Tuning a minibinder against a MarR-type protein

The surface covered by this binder was a helical stretch of an HTH marR-type domain-containing protein from Actinomycetes, where leucine, isoleucine and threonine lay among charged side chains. The structures and outcomes here all reflect a computer model's reading of the interface, not laboratory measurements.

Target: MDLVHGLRALVVELDLLGAGFAEKHRMHSTDVRALIVLLDAARAGRTATPSWLRTQLGITSATATALVDRLELAGHVERQSVVGDRRKVALRVTDKAERLGTEFFGPLILRAATQLSELSDDDRATIRRYQSAMLAAIRSTAPGS

Starting binder: MSFMKKLIEVLIEADSNEEFERKAKELQKKEGASDFDFNFAMEPLNYTKDKMPKEEYREIVDD

Backbone model:
């Protein structure tokens, strides 16, 4: 049970870290979450649209539009036409957003990688399985809006 | 000191990305790190090295 409750404590700490970052940069907490999701999509080579972003964040269409407008005004996101469908909009993270994301994530990623580098391949595989299982469990437990 | 932290120190002291890459490979050979372990450590360093000040890396090594 300590490992299960430890997961919840970890989630709370990550949320508090994100909230502190939002306050420091005078962003809404939802804006920080959106930026993280968009930066992750860009790293993975995924095309992000406002509809996809809305789904990821579990927010309304109006909230998503206002959020994207704020990120665009702040210079973090640019709207682009989708290749093959000019009526669809893709969201591109800017160099400014990449630098901001590295300021937030870089130290955490490096500390996490340092911890993981001290583990065996079997231990890292076990952690990957647990993380994947918990992510799936969380998504399966989440209520519809 | 872990292999990851030794690589971070190489990054801190390198004057260019080319020097970092060269010295990182020298460290891999010296430490006998597998290509898998080397690539695991290099990926986050390559993600951050052009976007973070060296002072942040020092804090991580010293922690």
């Amino acid at each position: 049970m300590d490992l299960v409750h430890g997961l919840r404590a970890l989630v709370v700490e990550l949320d508090l870290l994100g909230a502190g970052f939002a306050e420091k940069h005078r962003m809404h907490s939802t804006d920080v979450r959106a930026l993280i999701v968009l930066l992750d999509a860009a790293r993975a080579g995924r095309t992000a649209t406002p509809s996809w972003l809305r789904t990821q964040l579990g927010i309304t269409s109006a909230t998503a539009t206002a959020l994207v407008d704020r990120l665009e005004l702040a210079g973090h996101v640019e709207r682009q036409s989708v290749v093959g469908d000019r009526r669809k909009v893709a969201l591109r993270v800017t160099d400014k957003a990449e630098r901001l994301g590295t300021e937030f994530f870089g130290p955490l990623i490096l500390r996490a990688a340092t911890q993981l580098s001290e583990l065996s391949d079997d231990d890292r595989a076990t952690i990957r399985r647990y993380q994947s299982a918990m992510l799936a469990a969380i998504r399966s437990t989440a209520p519809g809006s | 000191m872990s292999f990851m932290k030794k690589l971070i120190e190489v990054l801190i002291e390198a004057d260019s990305n080319e020097e970092f890459e060269r010295k990182a490979k020298e460290l891999q050979k010296k430490e006998g790190a597998s290509d898998f372990d080397f690539n695991f450590a290099m990926e986050p360093l390559n993600y951050t090295k052009d976007k973070m000040p060296k002072e942040e890396y020092r804090e991580i090594v010293d922690d």

Each step mutated the template, meaning the best design so far, and was compared with it. Arg43 and residues numbered above 63 belong to the target; all others belong to the 63-residue binder.

1. Phe36 to Ala, Leu45 to Phe and Tyr47 to Met altered helix 3. Phe36 had grazed Asp121 and Arg124, Leu45 had brushed Leu110, and Tyr47 had rested on Ile109. The predicted effect on binding was neutral, so the template stayed. Phe45 settled against Leu110, but Ala36 had no lasting contact, Met47 only skimmed Thr102 and Ile109, and Thr48 lost Leu110. Gains and losses may have cancelled.

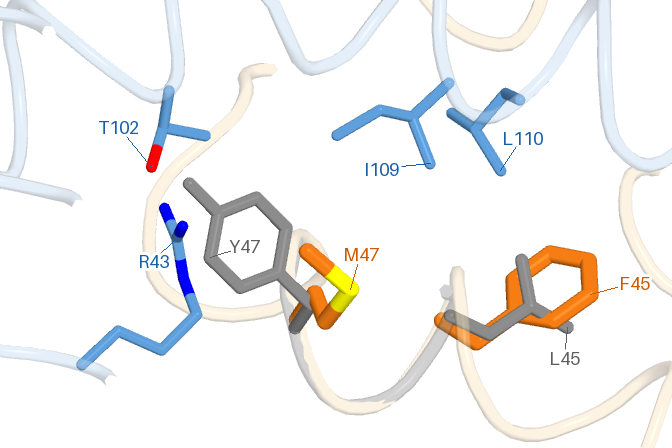
Tyr47 to Met and Leu45 to Phe near target Arg43, Thr102, Ile109 and Leu110, with old side chains gray, new ones orange and target residues blue. These views use one predicted model apiece and draw its polar contacts as dashes; the text goes by what most predictions agree on, which may be fewer bonds.

2. Glu9 to Lys reversed a charge in helix 1, at a position with no regular target contact. The change was predicted to be neutral for binding and was not kept. Lys9 also stayed clear, probably too distant for its charge to matter.

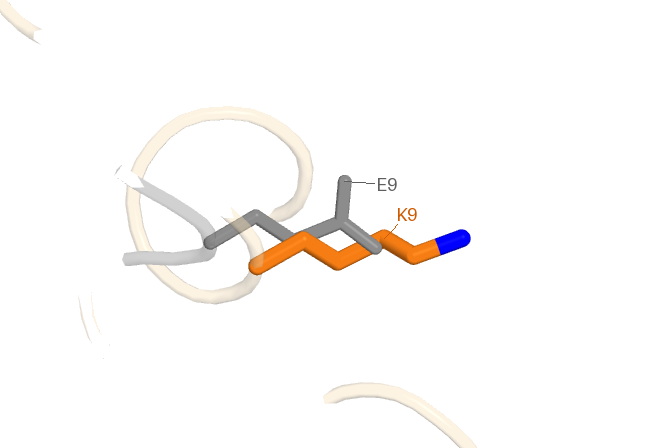
Glu9 to Lys, with no target residue near enough to draw.

3. Asp15 to Glu lengthened a loop residue that lay off the interface. Binding was presumably maintained, and the template stood. Glu15 kept the charge and still found no partner.

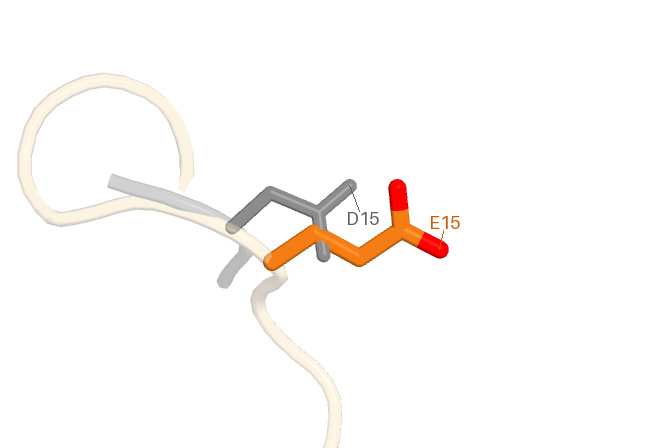
Asp15 to Glu, with no target residue close enough to show.

4. Lys5 to Tyr in helix 1 came with Asp37 to Leu and Ala41 to Val in helix 3. Lys5 had leaned on Thr114, Asp37 had formed a salt bridge with Arg124 while sitting near the like-charged Asp121, and Ala41 had no steady partner. The trio made a better predicted binder and became the template. Tyr5 kept Thr114, Leu37 lay against Ser117, Val41 brushed it, and Phe36 settled onto Asp121 and Arg124. Closer packing and relief of repulsion may have outweighed the lost salt bridge, though no mutation could be credited alone.

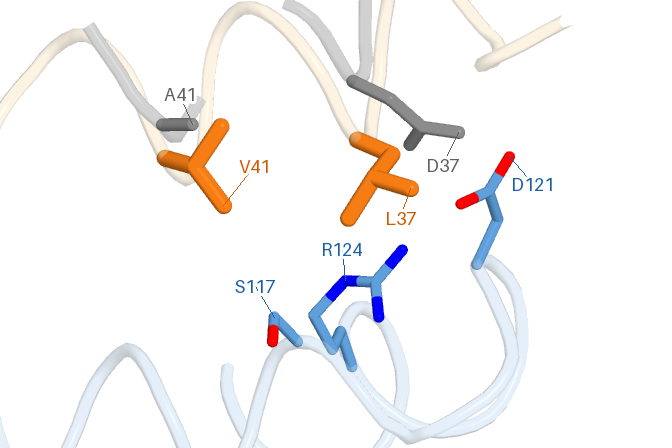
Asp37 to Leu and Ala41 to Val near target Ser117, Asp121 and Arg124.

5. Leu37 to Thr was combined with Tyr57 to Phe and Ile60 to Leu in helix 4. Leu37 had covered Ser117, Tyr57 had touched Leu110, and Ile60 had met Leu110 and Arg111. Modelled binding was judged far worse, and the variant was dropped. Phe57 and Leu60 kept their partners, while Thr37 lost Ser117. The shorter threonine was therefore a plausible culprit, though unproven.

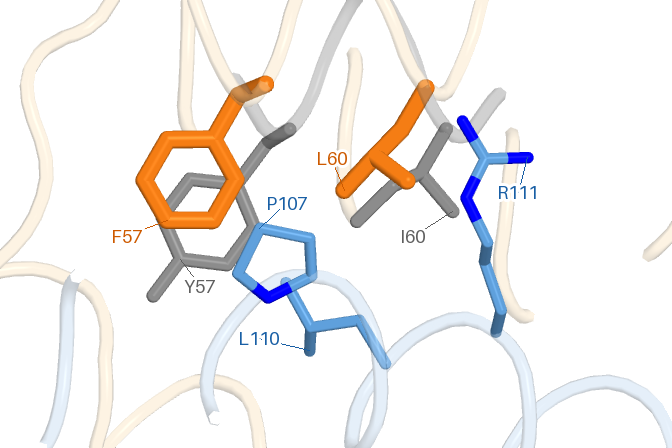
Ile60 to Leu and Tyr57 to Phe beside target Pro107, Leu110 and Arg111.

6. Thr48 to Ser in helix 3 accompanied Glu59 to Ile in helix 4. Thr48 had sat against Thr102 and Leu110, and Glu59 had grazed Arg111. The prediction was strongly unfavorable, leaving the template unchanged. Ser48 only skimmed its partners and Ile59 still grazed Arg111, while binder Glu43 gained a salt bridge to target Arg43. Losing threonine's methyl group may have loosened the packing, and losing an acid near Arg111 could also have hurt.

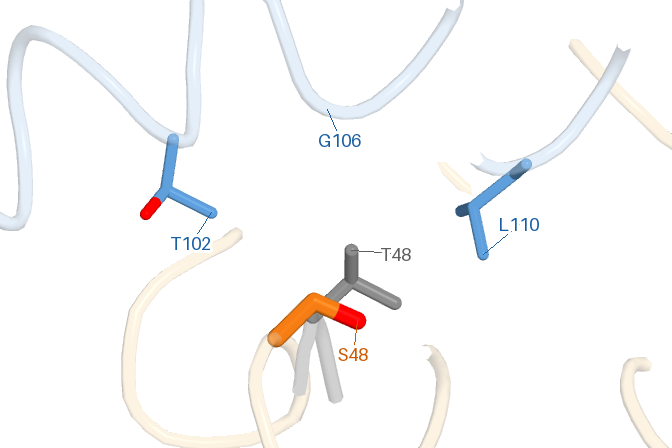
Thr48 to Ser near target Thr102, Gly106 and Leu110.

7. Leu37 to Ala and Pro44 to Ile replaced helix 3 residues that had touched Ser117 and Ile109, respectively. The pair was a major setback for predicted binding and was discarded. The model could no longer place the binder with confidence. Alanine may have left a gap, or isoleucine may have crowded the space that suited compact proline.

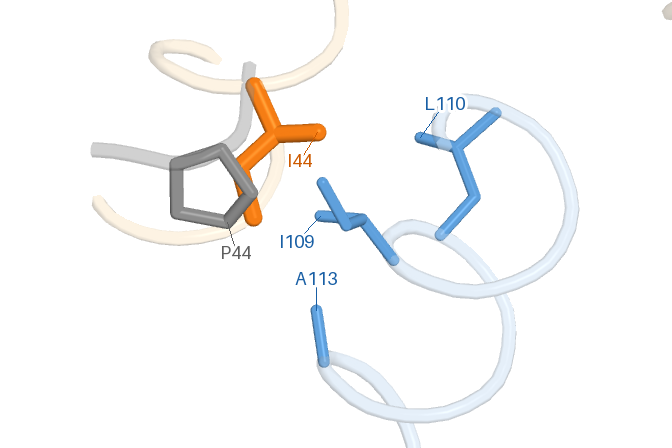
Pro44 to Ile near target Ile109, Leu110 and Ala113.

8. Leu37 to Val and Glu59 to Thr changed the residues resting on Ser117 and brushing Arg111. Binding was presumably much reduced, and neither was kept. No reliable complex emerged. Valine is hydrophobic but shorter than leucine and less suited to a helix, though position 59 might equally have been responsible.

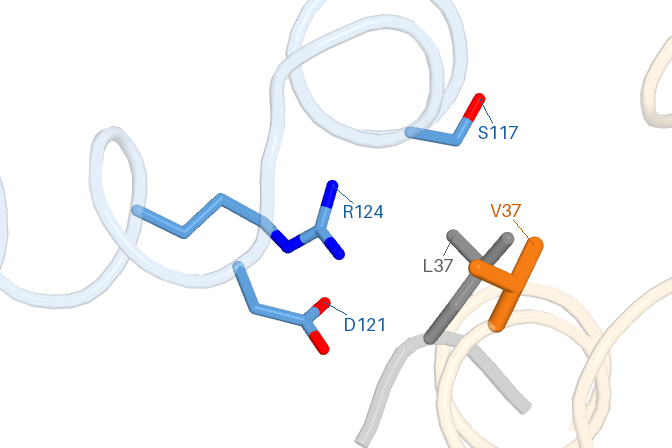
Leu37 to Val near target Ser117, Asp121 and Arg124.

9. Pro44 to Glu and Glu59 to Tyr replaced a contact with Ile109 and a light touch on Arg111. They made a far poorer predicted binder and were set aside. Its position on the target was uncertain. Glutamate probably fitted badly against this nonpolar patch, although the tyrosine's share was unknown.

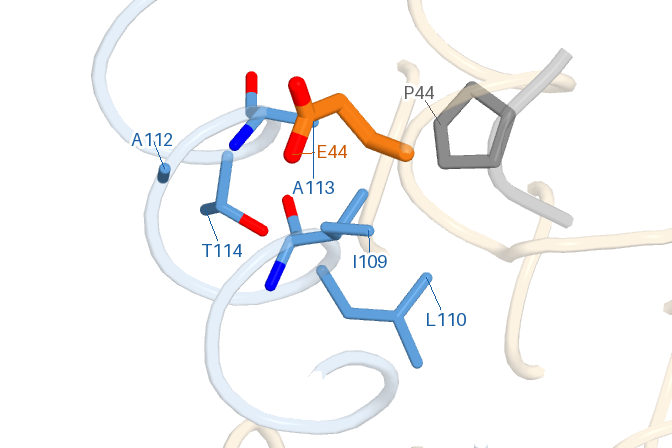
Pro44 to Glu, laid onto the template's pose near target Ile109, Leu110 and Ala113.

10. Phe3 to Tyr in helix 1 was paired with Glu56 to Gln in helix 4. Phe3 had no steady target contact, and Glu56 had just reached Pro107. Modelled binding was judged better, and this became the template. Tyr3 stayed off the interface, while Gln56 lay against Glu103 and hydrogen-bonded to its backbone. Pro53 also gained Glu103, Ile60 gained Pro107, and Leu37 reached Arg124. Removing a negative charge near Glu103 plausibly allowed a closer fit, though the mutations were not tested separately.

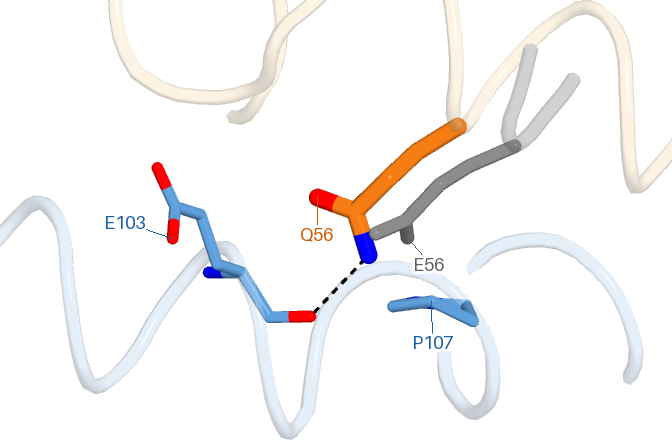
Glu56 to Gln beside target Glu103 and Pro107.

11. Pro44 to Met and Thr48 to Asn altered helix 3, where Pro44 had lightly touched Ile109, Leu110 and Ala113, and Thr48 had met Thr102. The computed verdict was strongly unfavorable, so the template stayed. No dependable binding arrangement was found. Methionine may have been too long, or asparagine too polar.

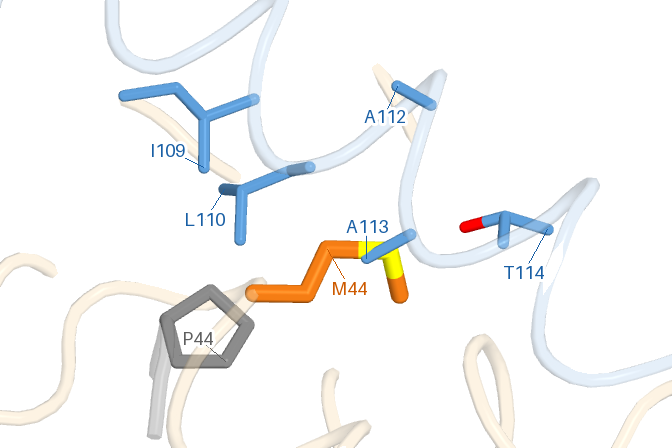
Pro44 to Met, overlaid on the template's pose near target Ile109, Leu110 and Ala113.

12. Leu45 to Ile came with Met52 to Gln, in the loop after helix 3. Leu45 had grazed Leu110, while Met52 had stretched across Thr102, Gly106 and Leu110. This was a large setback for predicted binding and was not carried forward. The binder's placement became unclear. Putting a polar amide into methionine's broad nonpolar contact seemed the likelier cause.

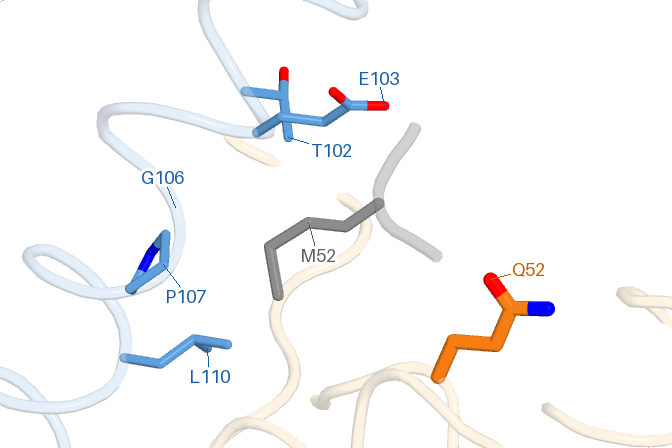
Met52 to Gln, laid onto the template's pose near target Thr102, Gly106 and Leu110.

13. Ser2 to Arg, Phe36 to Val and Leu37 to Ala came together. Ser2, before helix 1, had brushed Thr114 and Glu118; Phe36 had covered Asp121, Arg124, Ala125 and Arg128; and Leu37 had met Ser117 and Arg124. Expected binding fell sharply, and the template stood. The model offered no trustworthy complex. Since a small residue at 36 had been tolerated in step 1, suspicion leaned toward shortening Leu37.

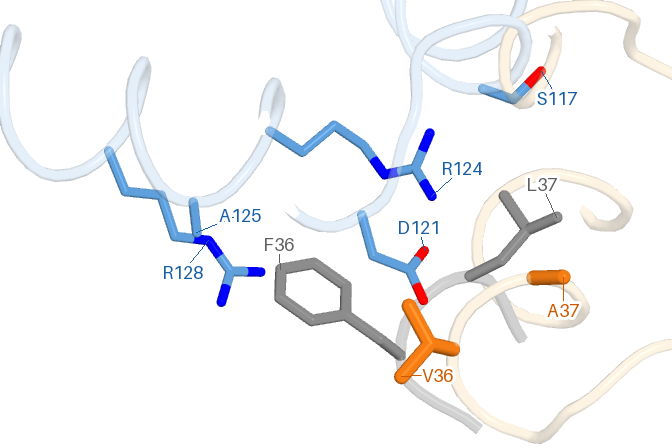
Phe36 to Val and Leu37 to Ala, overlaid on the template's pose near target Ser117, Asp121, Arg124 and Arg128.

14. Phe36 to Asp, on its own, replaced the ring lying against Asp121, Arg124, Ala125 and Arg128. It made a better predicted binder and became the template. Asp36 formed salt bridges with Arg124 and Arg128. These apparently outweighed both its closeness to the like-charged Asp121 and Leu37's loss of contact with Arg124.

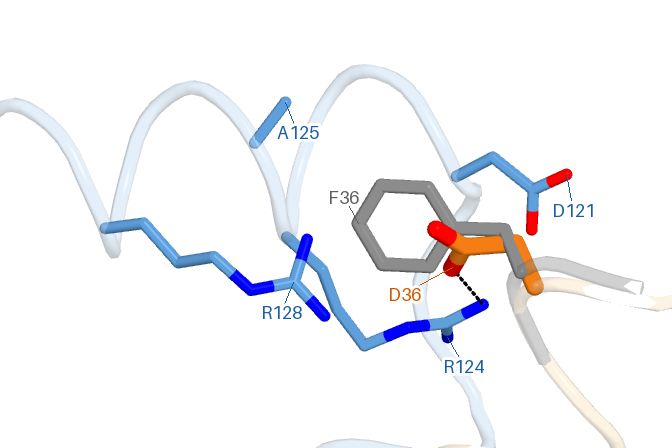
Phe36 to Asp among target Asp121, Arg124, Ala125 and Arg128.

15. Asp36 to Phe and Val41 to Ala restored two starting residues. Asp36 had bridged Arg124 and Arg128, and Val41 had brushed Ser117. Modelled binding was judged worse, and both were rejected. Phe36 touched only Asp121, and Ala41 lost contact. Given step 14, the missing salt bridges probably explained at least part of the decline.

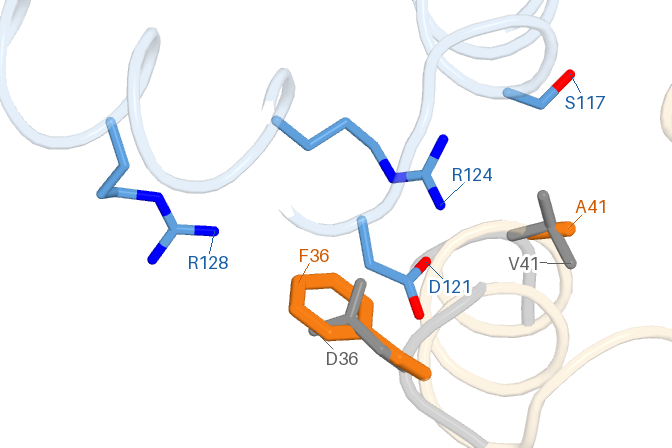
Asp36 to Phe and Val41 to Ala near target Ser117, Asp121, Arg124 and Arg128.

16. Asp36 to Glu, Pro44 to Phe and Met52 to Lys changed the partner of Arg124 and Arg128, a contact with Leu110, and the side chain spanning Thr102, Gly106, Pro107 and Leu110. The prediction was strongly unfavorable, and the template stayed. The complex could not be modelled confidently. Glutamate preserved the charge, so bulk at 44 or a new charge at 52 seemed more suspect.

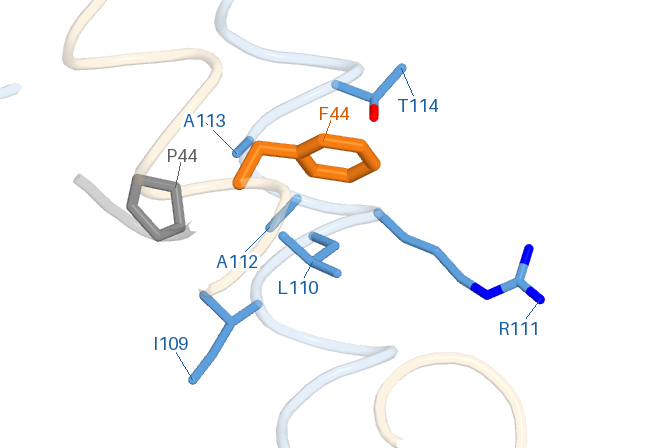
Pro44 to Phe, laid onto the template's pose near target Ile109, Leu110 and Ala113.

17. Met4 to Arg in helix 1 accompanied Leu45 to Met. Met4 had rested on Thr114, and Leu45 had skimmed Leu110. The pair was a severe setback for predicted binding and was dropped. No convincing placement remained. Position 45 had accepted phenylalanine in step 1, so a charged arginine against Thr114 was the likelier problem.

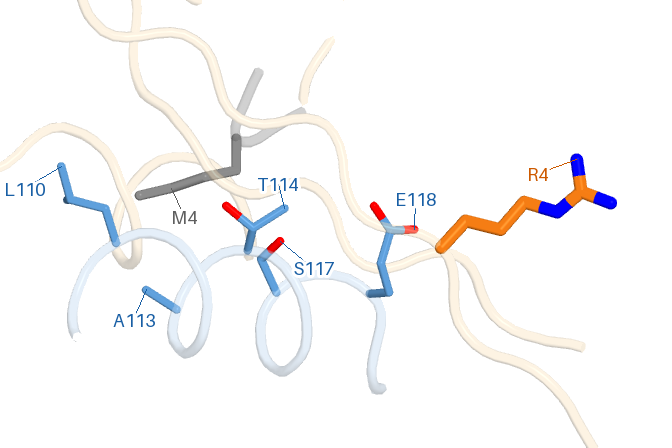
Met4 to Arg, overlaid on the template's pose near target Ala113, Thr114 and Ser117.

18. Tyr3 to Phe, Lys51 to Tyr and Gln56 to Met were made together. Tyr3 had no regular partner, Lys51 in the loop had touched Thr102, and Gln56 had hydrogen-bonded to Glu103's backbone. Binding was presumably maintained, so the template was retained. Phe3 stayed clear, while Tyr51 hydrogen-bonded to Asp95 and lay along Glu98, Arg99 and Thr102. Met56 touched Glu103 and Pro107 without the hydrogen bond, and Pro53 lost Glu103. These changes may have balanced out.

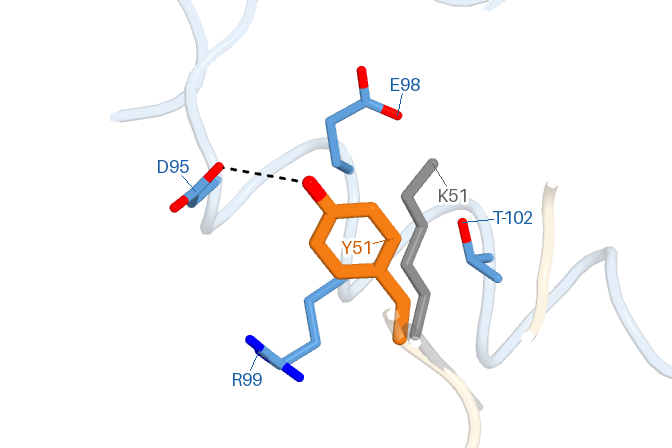
Lys51 to Tyr near target Asp95, Glu98, Arg99 and Thr102.

The best design came from step 14, carrying Tyr3, Tyr5, Asp36, Leu37, Val41 and Gln56. It was predicted to bind far better than the starting binder, with a confidently modelled interface.

Final binder: MSYMYKLIEVLIEADSNEEFERKAKELQKKEGASDDLFNFVMEPLNYTKDKMPKEQYREIVDD

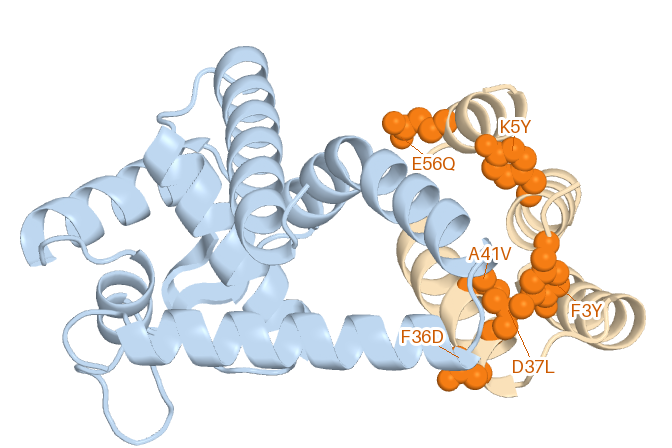
The final complex, with the target pale blue, the binder pale orange and side chains that differ from the start as orange spheres.

The predictions favored a largely nonpolar center with well-placed charges at its edges. Met4 and Tyr5 covered target Thr114, while Phe40, never mutated, spanned Ala113, Leu116, Ser117 and Arg124. Pro44, Met52, Tyr57 and Ile60 surrounded Leu110, and Thr48 met Thr102. At the edges, Asp63 paired with Arg111, and an uncharged residue at 56 suited Glu103. The clearest single preference was for aspartate over phenylalanine at 36, facing Arg124 and Arg128.

The predictions disfavored variants that shortened Leu37, replaced Pro44, Thr48 or Glu59, or put polar or charged side chains at 4 or 52. Those mutations always came with others, so each warning remained an inference. Changes at 9 and 15, away from the target, made no appreciable predicted difference.